Biochemist: The target is probable prefoldin subunit 6 from Tetranychidae: MESKNMSTKLADEIAKFNNLQKEYQKVCTTHQQLDEQLNENKIVKQEFDLLDESSAVYKLIGPALIKQELKEAKDNVQNRIKYISTEMKKQEELLKRIEKQQLEQKEVIGKLQKQG

The starting binder is this nanobody, numbered sequentially along its chain: EVQLVESGGGLVQAGGSLRLSCAASGFTFEIYSTTWYRQAPGKEREWVAAIYSSGSTYYADSVKGRFTISRDNSKNTVYLQMNSLKPEDTAVYYCNVLVRRLPDIFASYWGQGTQVTVSS

Predicted structure:
Amino acid sequence: MESKNMSTKLADEIAKFNNLQKEYQKVCTTHQQLDEQLNENKIVKQEFDLLDESSAVYKLIGPALIKQELKEAKDNVQNRIKYISTEMKKQEELLKRIEKQQLEQKEVIGKLQKQG
Amino acid sequence: EVQLVESGGGLVQAGGSLRLSCAASGFTFEIYSTTWYRQAPGKEREWVAAIYSSGSTYYADSVKGRFTISRDNSKNTVYLQMNSLKPEDTAVYYCNVLVRRLPDIFASYWGQGTQVTVSS
Repeated sequence: MESKNMSTKLADEIAKFNNLQKEYQKVCTTHQQLDEQLNENKIVKQEFDLLDESSAVYKLIGPALIKQELKEAKDNVQNRIKYISTEMKKQEELLKRIEKQQLEQKEVIGKLQKQG
Repeated sequence: EVQLVESGGGLVQAGGSLRLSCAASGFTFEIYSTTWYRQAPGKEREWVAAIYSSGSTYYADSVKGRFTISRDNSKNTVYLQMNSLKPEDTAVYYCNVLVRRLPDIFASYWGQGTQVTVSS
């Protein structure tokens, strides 16, 4: 009876740790995707900074390409860069919280293993 | 940086042929369309021919049947085959590419041009 309850408690805590690891990996994947988007937008911003009046920029809205003012197009890409950078920082903070939770969970599991 | 290089211009007698090239480099994304324009001295720039990523081609009435636009994807190059050339085809020829830079953002870019001169 009590031996089953201790084995169940250990198994439950191991499952919590495994779920934290899965969550950690999901956040890492999201961070990587954001980093790739950030790099793409930075390259586009650099190229748009070199464009002159003979070049034109268009935005796809539904099925249509709508000509954009060059200054507005540059501002829009810069705003995307800022947004993506902010989202990446949120993911980094989340990773730190998960790392702390994993460390705490390892201590819980370690204590249960020694008692058994 | 996106770069377009036109080549293949020169001096040719009426009735002759030239093949222009537009080579694009400096990017890793697909070209949505390539369009040839020409500008004769003292005249406005005029549209000549276009090829889209779909493979669809279009021509101005003044060149239809004489000019053929084609694409070599392995070289990222578009060609304009110009046959049965006339003195009125004399112009600087420019290529313009429309490129998808982000999923919802497109940009067009111009080459520097190549001179075509047709003597009578």

Structural biologist: The structures here are modeled, and every effect on binding is a prediction drawn from them, not a measurement.

Biochemist: The first trial puts glutamine in place of Leu98 and serines in place of Arg100 and Leu102, all in CDR3. Is it worth pursuing?

Structural biologist: No, predicted binding is far worse, with no reliable docking. Leu98 normally rests on target Tyr58, Leu102 covers target Glu40, Asn41 and Val44, and Arg100 only grazes target Leu60. Losing two hydrophobic side chains is a plausible cause, though this trial cannot apportion blame.

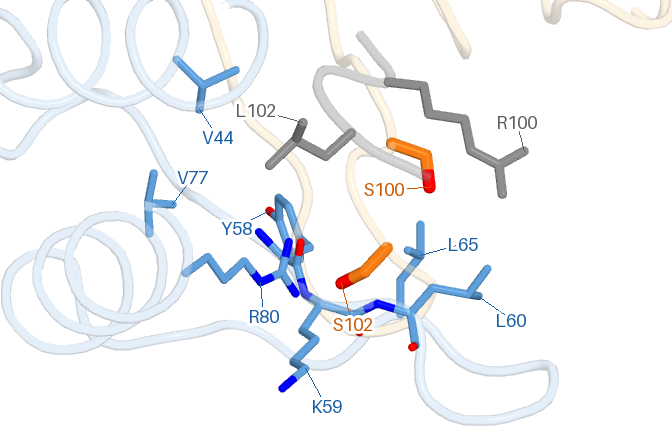
Serines in place of Arg100 and Leu102, overlaid on the earlier pose near target Val44 and Leu60, with old side chains gray, new ones orange and target residues blue. Throughout, dashed lines are the polar contacts of just the one model drawn; the description keeps to bonds found in a majority of the models.

Biochemist: Does arginine in place of Asp104 impair binding?

Structural biologist: Yes, severely: the prediction finds no convincing complex. Asp104 pairs its backbone with target Leu60 and forms a salt bridge with target Arg80. Reversing the charge presumably turns that attraction into repulsion.

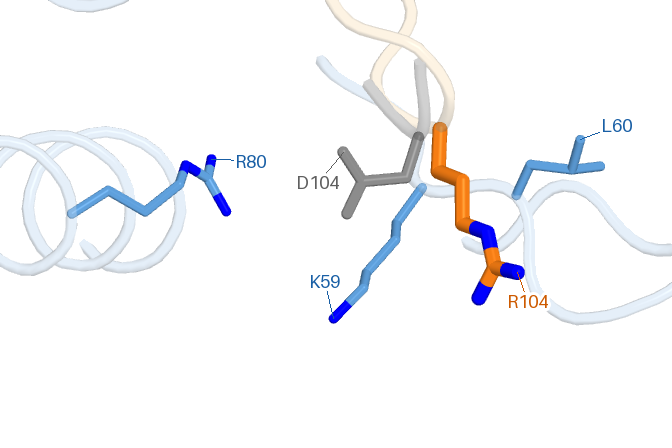
Arginine in place of Asp104, with target Lys59, Leu60 and Arg80.

Biochemist: Would lysine in place of Arg101 be worth keeping?

Structural biologist: Yes, predicted binding improves, and this becomes the parent sequence. Both side chains lie against target Val44 and form a salt bridge with target Glu47. Binder Ser108 loses a hydrogen bond to target Ala56, and framework Trp110 leaves target Ser54, so the contacts do not explain the gain.

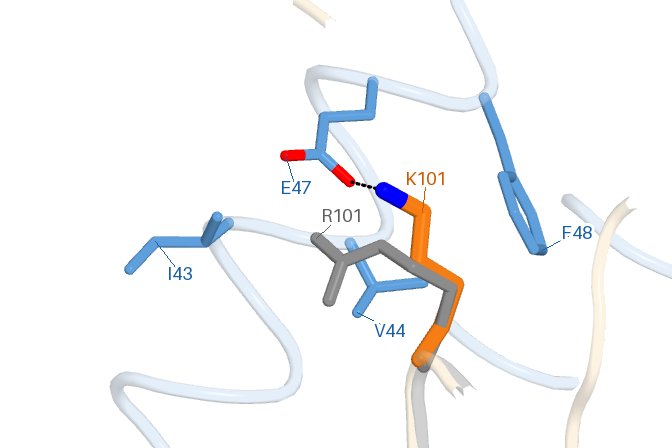
Lysine in place of Arg101, with target Val44 and Glu47.

Biochemist: What about valine in place of Phe106? Worth it?

Structural biologist: Probably not; binding is predicted to fall. Valine keeps the backbone hydrogen bond to target Tyr58 and the contact with target Leu65, but lacks the ring's reach to target Leu60. Binder Tyr32 and Ser108 gain packing, while Leu98 and Ile105 lose some. In this parent sequence, the smaller side chain seems to cover the hydrophobic patch less well.

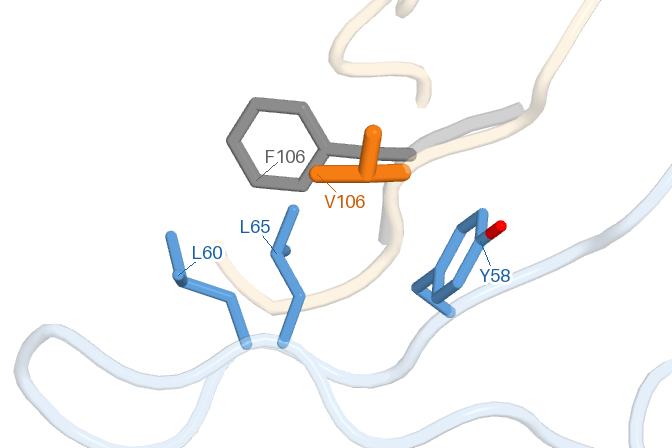
Valine in place of Phe106, with target Tyr58, Leu60 and Leu65.

Biochemist: What is the outcome of threonine in place of Phe106?

Structural biologist: A large predicted reduction, with no dependable pose. Threonine is about valine's size but fares much worse, suggesting that its hydroxyl is unwelcome beside target Leu60 and Leu65.

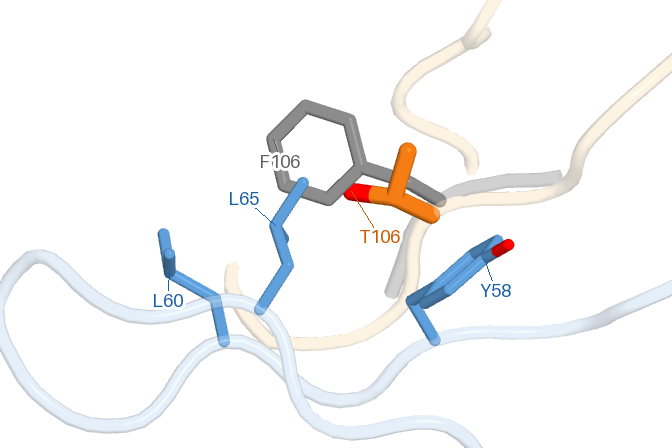
Threonine in place of Phe106, with target Tyr58, Leu60 and Leu65.

Biochemist: Say we put tyrosine in place of Phe29, valine in place of Leu102 and tyrosine in place of Asp104. Gain, loss or no real change?

Structural biologist: A heavy predicted loss, and the binder's placement becomes uncertain. Phe29, in CDR1, only brushes target Glu47. Valine shortens the side chain facing target Glu40, Asn41 and Val44, and tyrosine cannot supply the salt bridge to target Arg80. Any of the three could contribute.

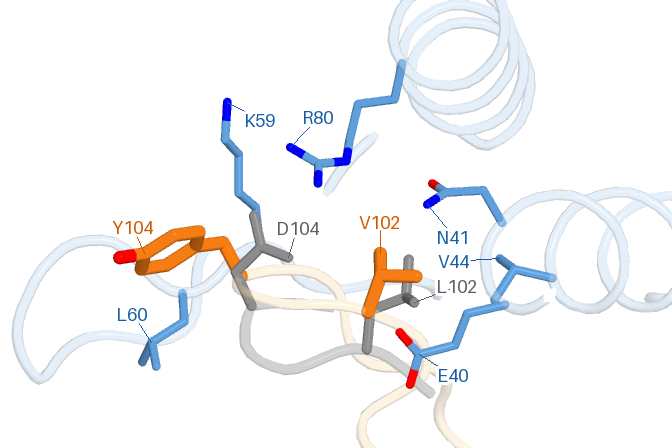
Valine in place of Leu102 and tyrosine in place of Asp104, with target Glu40, Val44 and Arg80.

Biochemist: Is the variant with methionine in place of Ser108 worth pursuing?

Structural biologist: No, it is expected to bind worse. The backbone hydrogen bond to target Ala56 survives, and methionine reaches target Tyr58, but binder Leu98 loses its own contact with that ring. The new packing may simply displace the old.

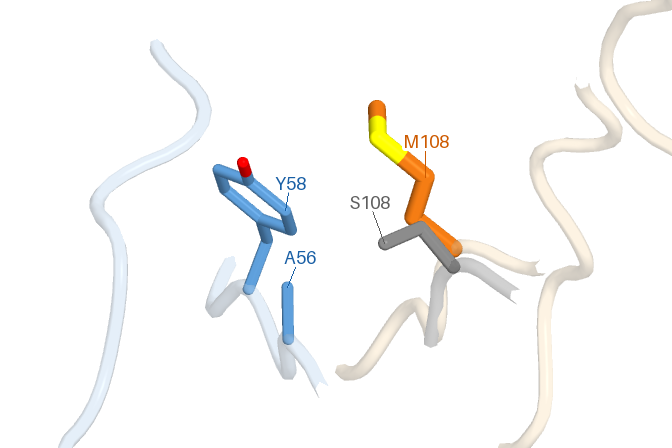
Methionine in place of Ser108, with target Ala56 and Tyr58.

Biochemist: Does tyrosine in place of Ser108 impair binding?

Structural biologist: Yes, predicted binding drops sharply, and no credible arrangement emerges. Serine's backbone pairs with target Ala56, and a bulky, rigid ring may be hard to accommodate so close to that strand.

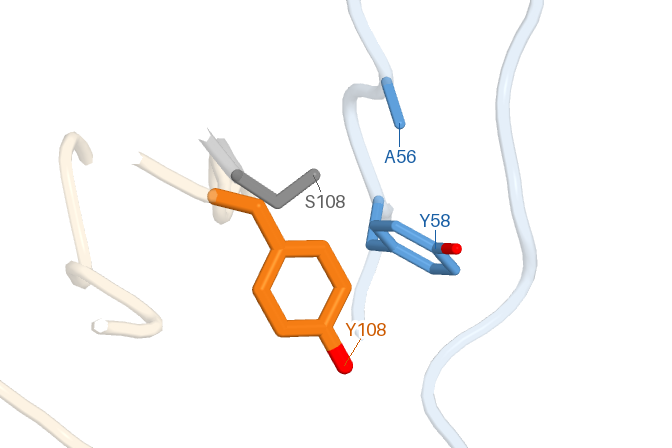
Tyrosine in place of Ser108, with target Ala56 and Tyr58.

Biochemist: Would glutamine in place of Leu98, on its own, be worth keeping?

Structural biologist: No, predicted binding declines steeply, again without a trustworthy pose. A polar amide is probably a poor replacement for leucine against target Tyr58. This substitution could account for the first trial's result, though that does not clear the serines.

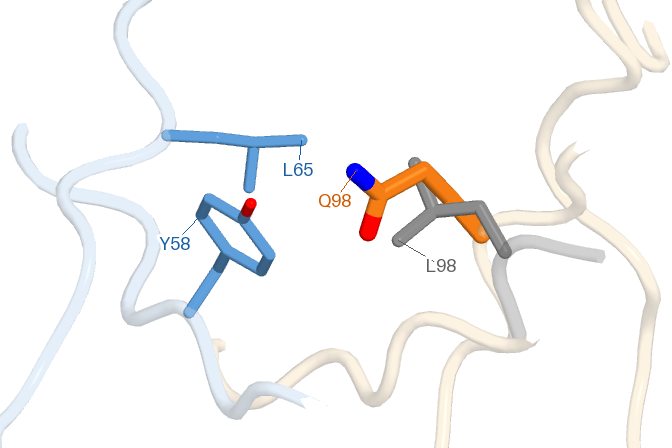
Glutamine in place of Leu98, with target Tyr58 and Leu65.

Biochemist: Is valine in place of Ala107 worth it?

Structural biologist: Probably, yes. A gain is predicted, and it joins Lys101 in the parent sequence. Alanine hardly reaches target Phe48, Ala56 and Val57, whereas valine settles against target Leu51. Its extra methyl groups seem to fill a small hydrophobic gap.

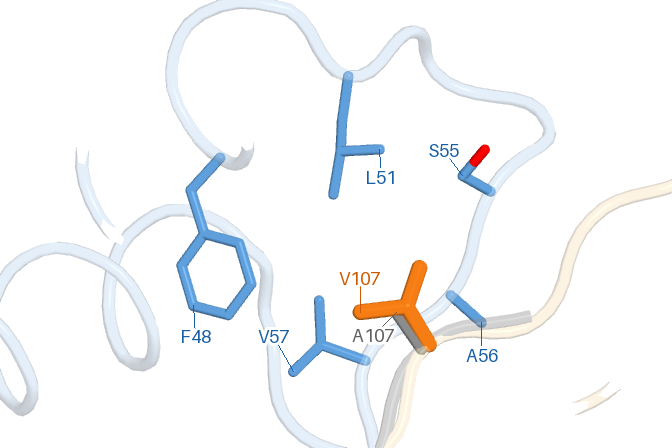
Valine in place of Ala107, with target Phe48, Leu51 and Val57.

Biochemist: What is the outcome of isoleucine in place of Thr28?

Structural biologist: No meaningful predicted shift, so the parent sequence stands. Neither residue makes lasting contact with the target from this CDR1 position, although binder Tyr32 picks up target Leu65.

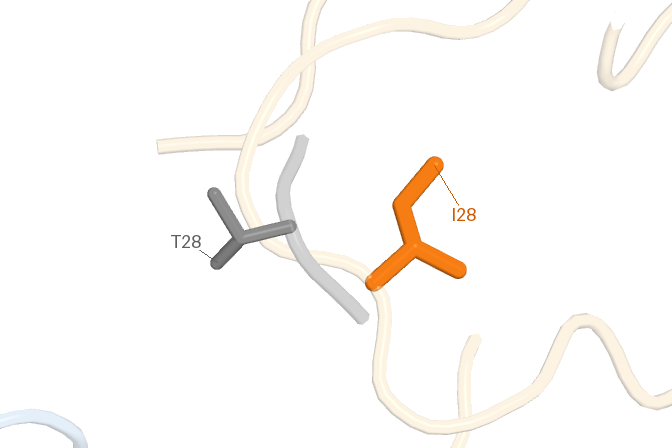
Isoleucine in place of Thr28, with no target residue near enough to draw.

Biochemist: Say we combine isoleucine in place of Thr28, leucine in place of Lys101 and valine in place of Phe106. Gain, loss or no real change?

Structural biologist: A predicted gain, and all three enter the parent sequence. Leu101 gives up the salt bridge to target Glu47 and instead packs against it and Val44. Val106 keeps the backbone bond to target Tyr58 and the contact with Leu65, and adds packing on Tyr58. Ile28 stays off the target.

The binder's N-terminus also engages, with Glu1 on target Leu50 and Val2 on target Glu47, while Leu98 and Ile105 lose target Tyr58 and Lys59, respectively. Leu101 is never tried alone, so no single substitution gets the credit. Still, one that is unfavorable by itself, like Val106 earlier, can belong to a favorable combination.

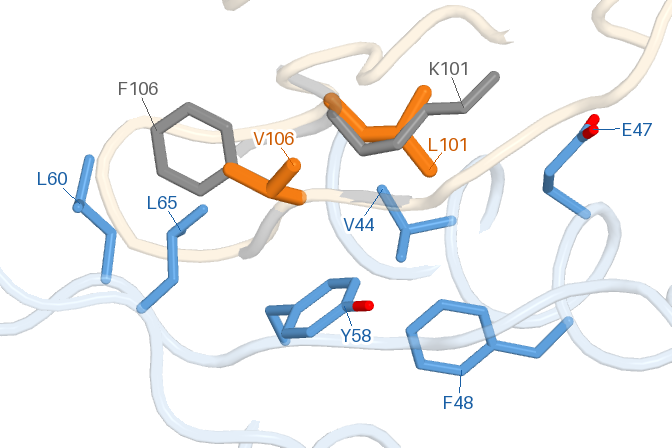
Leucine in place of Lys101 and valine in place of Phe106, with target Val44, Glu47, Tyr58 and Leu65.

Biochemist: Is a variant with leucine in place of Tyr32, leucine in place of Ile105 and phenylalanine in place of Val106 worth pursuing?

Structural biologist: No, it is predicted to bind far worse. Position 32, in CDR1, loses its hold on target Leu60 and Leu65. Leu105 still meets target Phe48, while Phe106 keeps its backbone bond but does not pack against target Tyr58. Binder Leu98 and Leu101 gain contacts, but Val2 and Phe27 lose packing on the target helix. Weaker support from CDR1 may matter, although the effects cannot be separated.

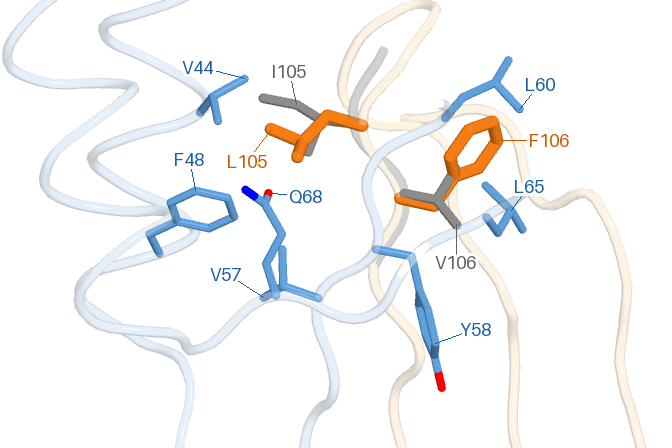
Leucine in place of Ile105 and phenylalanine in place of Val106, with target Phe48, Tyr58 and Leu65.

Biochemist: Does methionine in place of Ile105 impair binding?

Structural biologist: Yes, in the prediction it does. Methionine keeps target Phe48 and extends to Val77, and binder Val107 also reaches Phe48, but binder Tyr32 loses target Leu60. Isoleucine's compact, branched shape may seat the loop better.

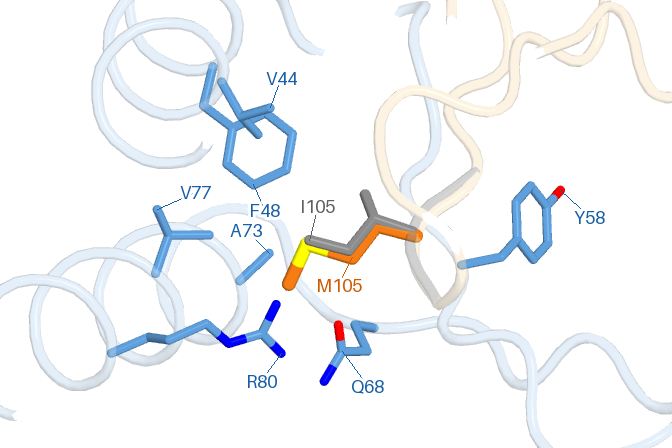
Methionine in place of Ile105, with target Phe48 and Val77.

Biochemist: Would glutamine in place of Ile105 be worth keeping?

Structural biologist: No, modeled binding declines. Glutamine trades the packing on target Phe48 for a hydrogen bond to target Gln68, which apparently does not repay the lost hydrophobic contact.

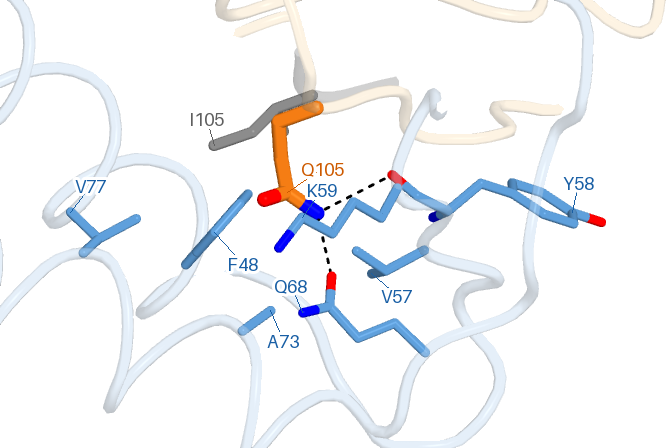
Glutamine in place of Ile105, with target Phe48 and Gln68.

Biochemist: How about lysine in place of Ser108? Worth it?

Structural biologist: Not for binding; no real change is expected, so serine stays. Lysine keeps the backbone bond and packing with target Ala56 but drops a hydrogen bond to target Ser55. Length alone therefore seems not to explain the methionine and tyrosine results. A charged tip may favor solvent over crowding the interface, though the parent sequence also differs now.

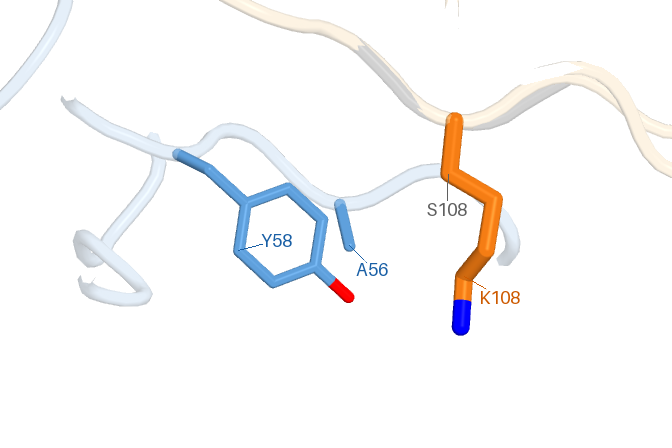
Lysine in place of Ser108, with target Ala56 and Tyr58.

Biochemist: What is the outcome of leucine in place of Val107?

Structural biologist: A predicted reduction. Leucine keeps target Leu51 and Val57 and adds Phe48, and binder Ile105 gains target Val44, but binder Tyr109 loses target Leu51. With alanine apparently too small, leucine may be large enough to push a neighbor aside.

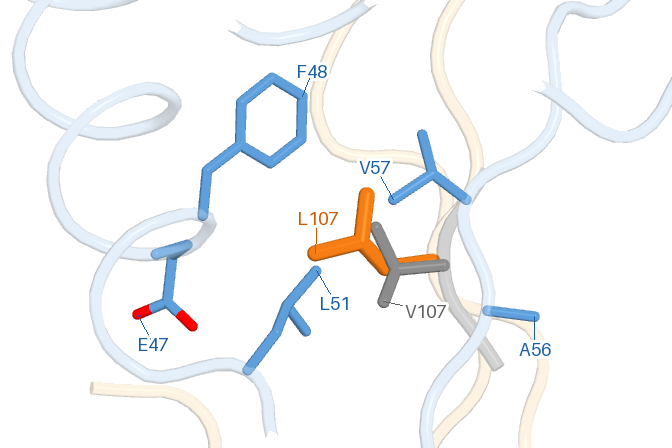
Leucine in place of Val107, with target Phe48, Leu51 and Val57.

Biochemist: Which design is best overall?

Structural biologist: The one carrying Ile28, Leu101, Val106 and Val107. It is predicted to bind far better than the start, with moderate confidence in its interface: EVQLVESGGGLVQAGGSLRLSCAASGFIFEIYSTTWYRQAPGKEREWVAAIYSSGSTYYADSVKGRFTISRDNSKNTVYLQMNSLKPEDTAVYYCNVLVRLLPDIVVSYWGQGTQVTVSS

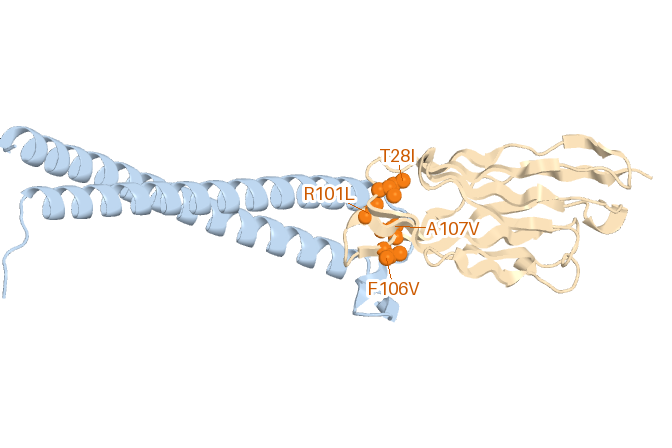
The whole final complex, with the target pale blue, the binder pale orange and the side chains that differ from the start as orange spheres.

Biochemist: What does this target want from a binder?

Structural biologist: The predictions favor a CDR3 that pairs its backbone with the target's strand, from positions 104, 106 and 108 to target Leu60, Tyr58 and Ala56. Aspartate suits 104, opposite target Arg80, and serine or lysine suits 108.

Around that pairing, they favor well-fitted hydrophobic side chains: isoleucine at 105 against target Phe48, valine at 107 against target Leu51 and Val57, and, in the final combination, valine at 106 and leucines at 101 and 102. Those leucines join binder Phe27 on the helix around target Val44, while binder Tyr32 covers target Leu60 and Leu65, and Tyr109 meets target Glu47 and Leu51.

They disfavor a positive charge at 104, polar replacements at 98, 105 or 106, and methionine or tyrosine at 108. Extra reach at 105 or 107 is also predicted to cost binding, even where it adds contacts.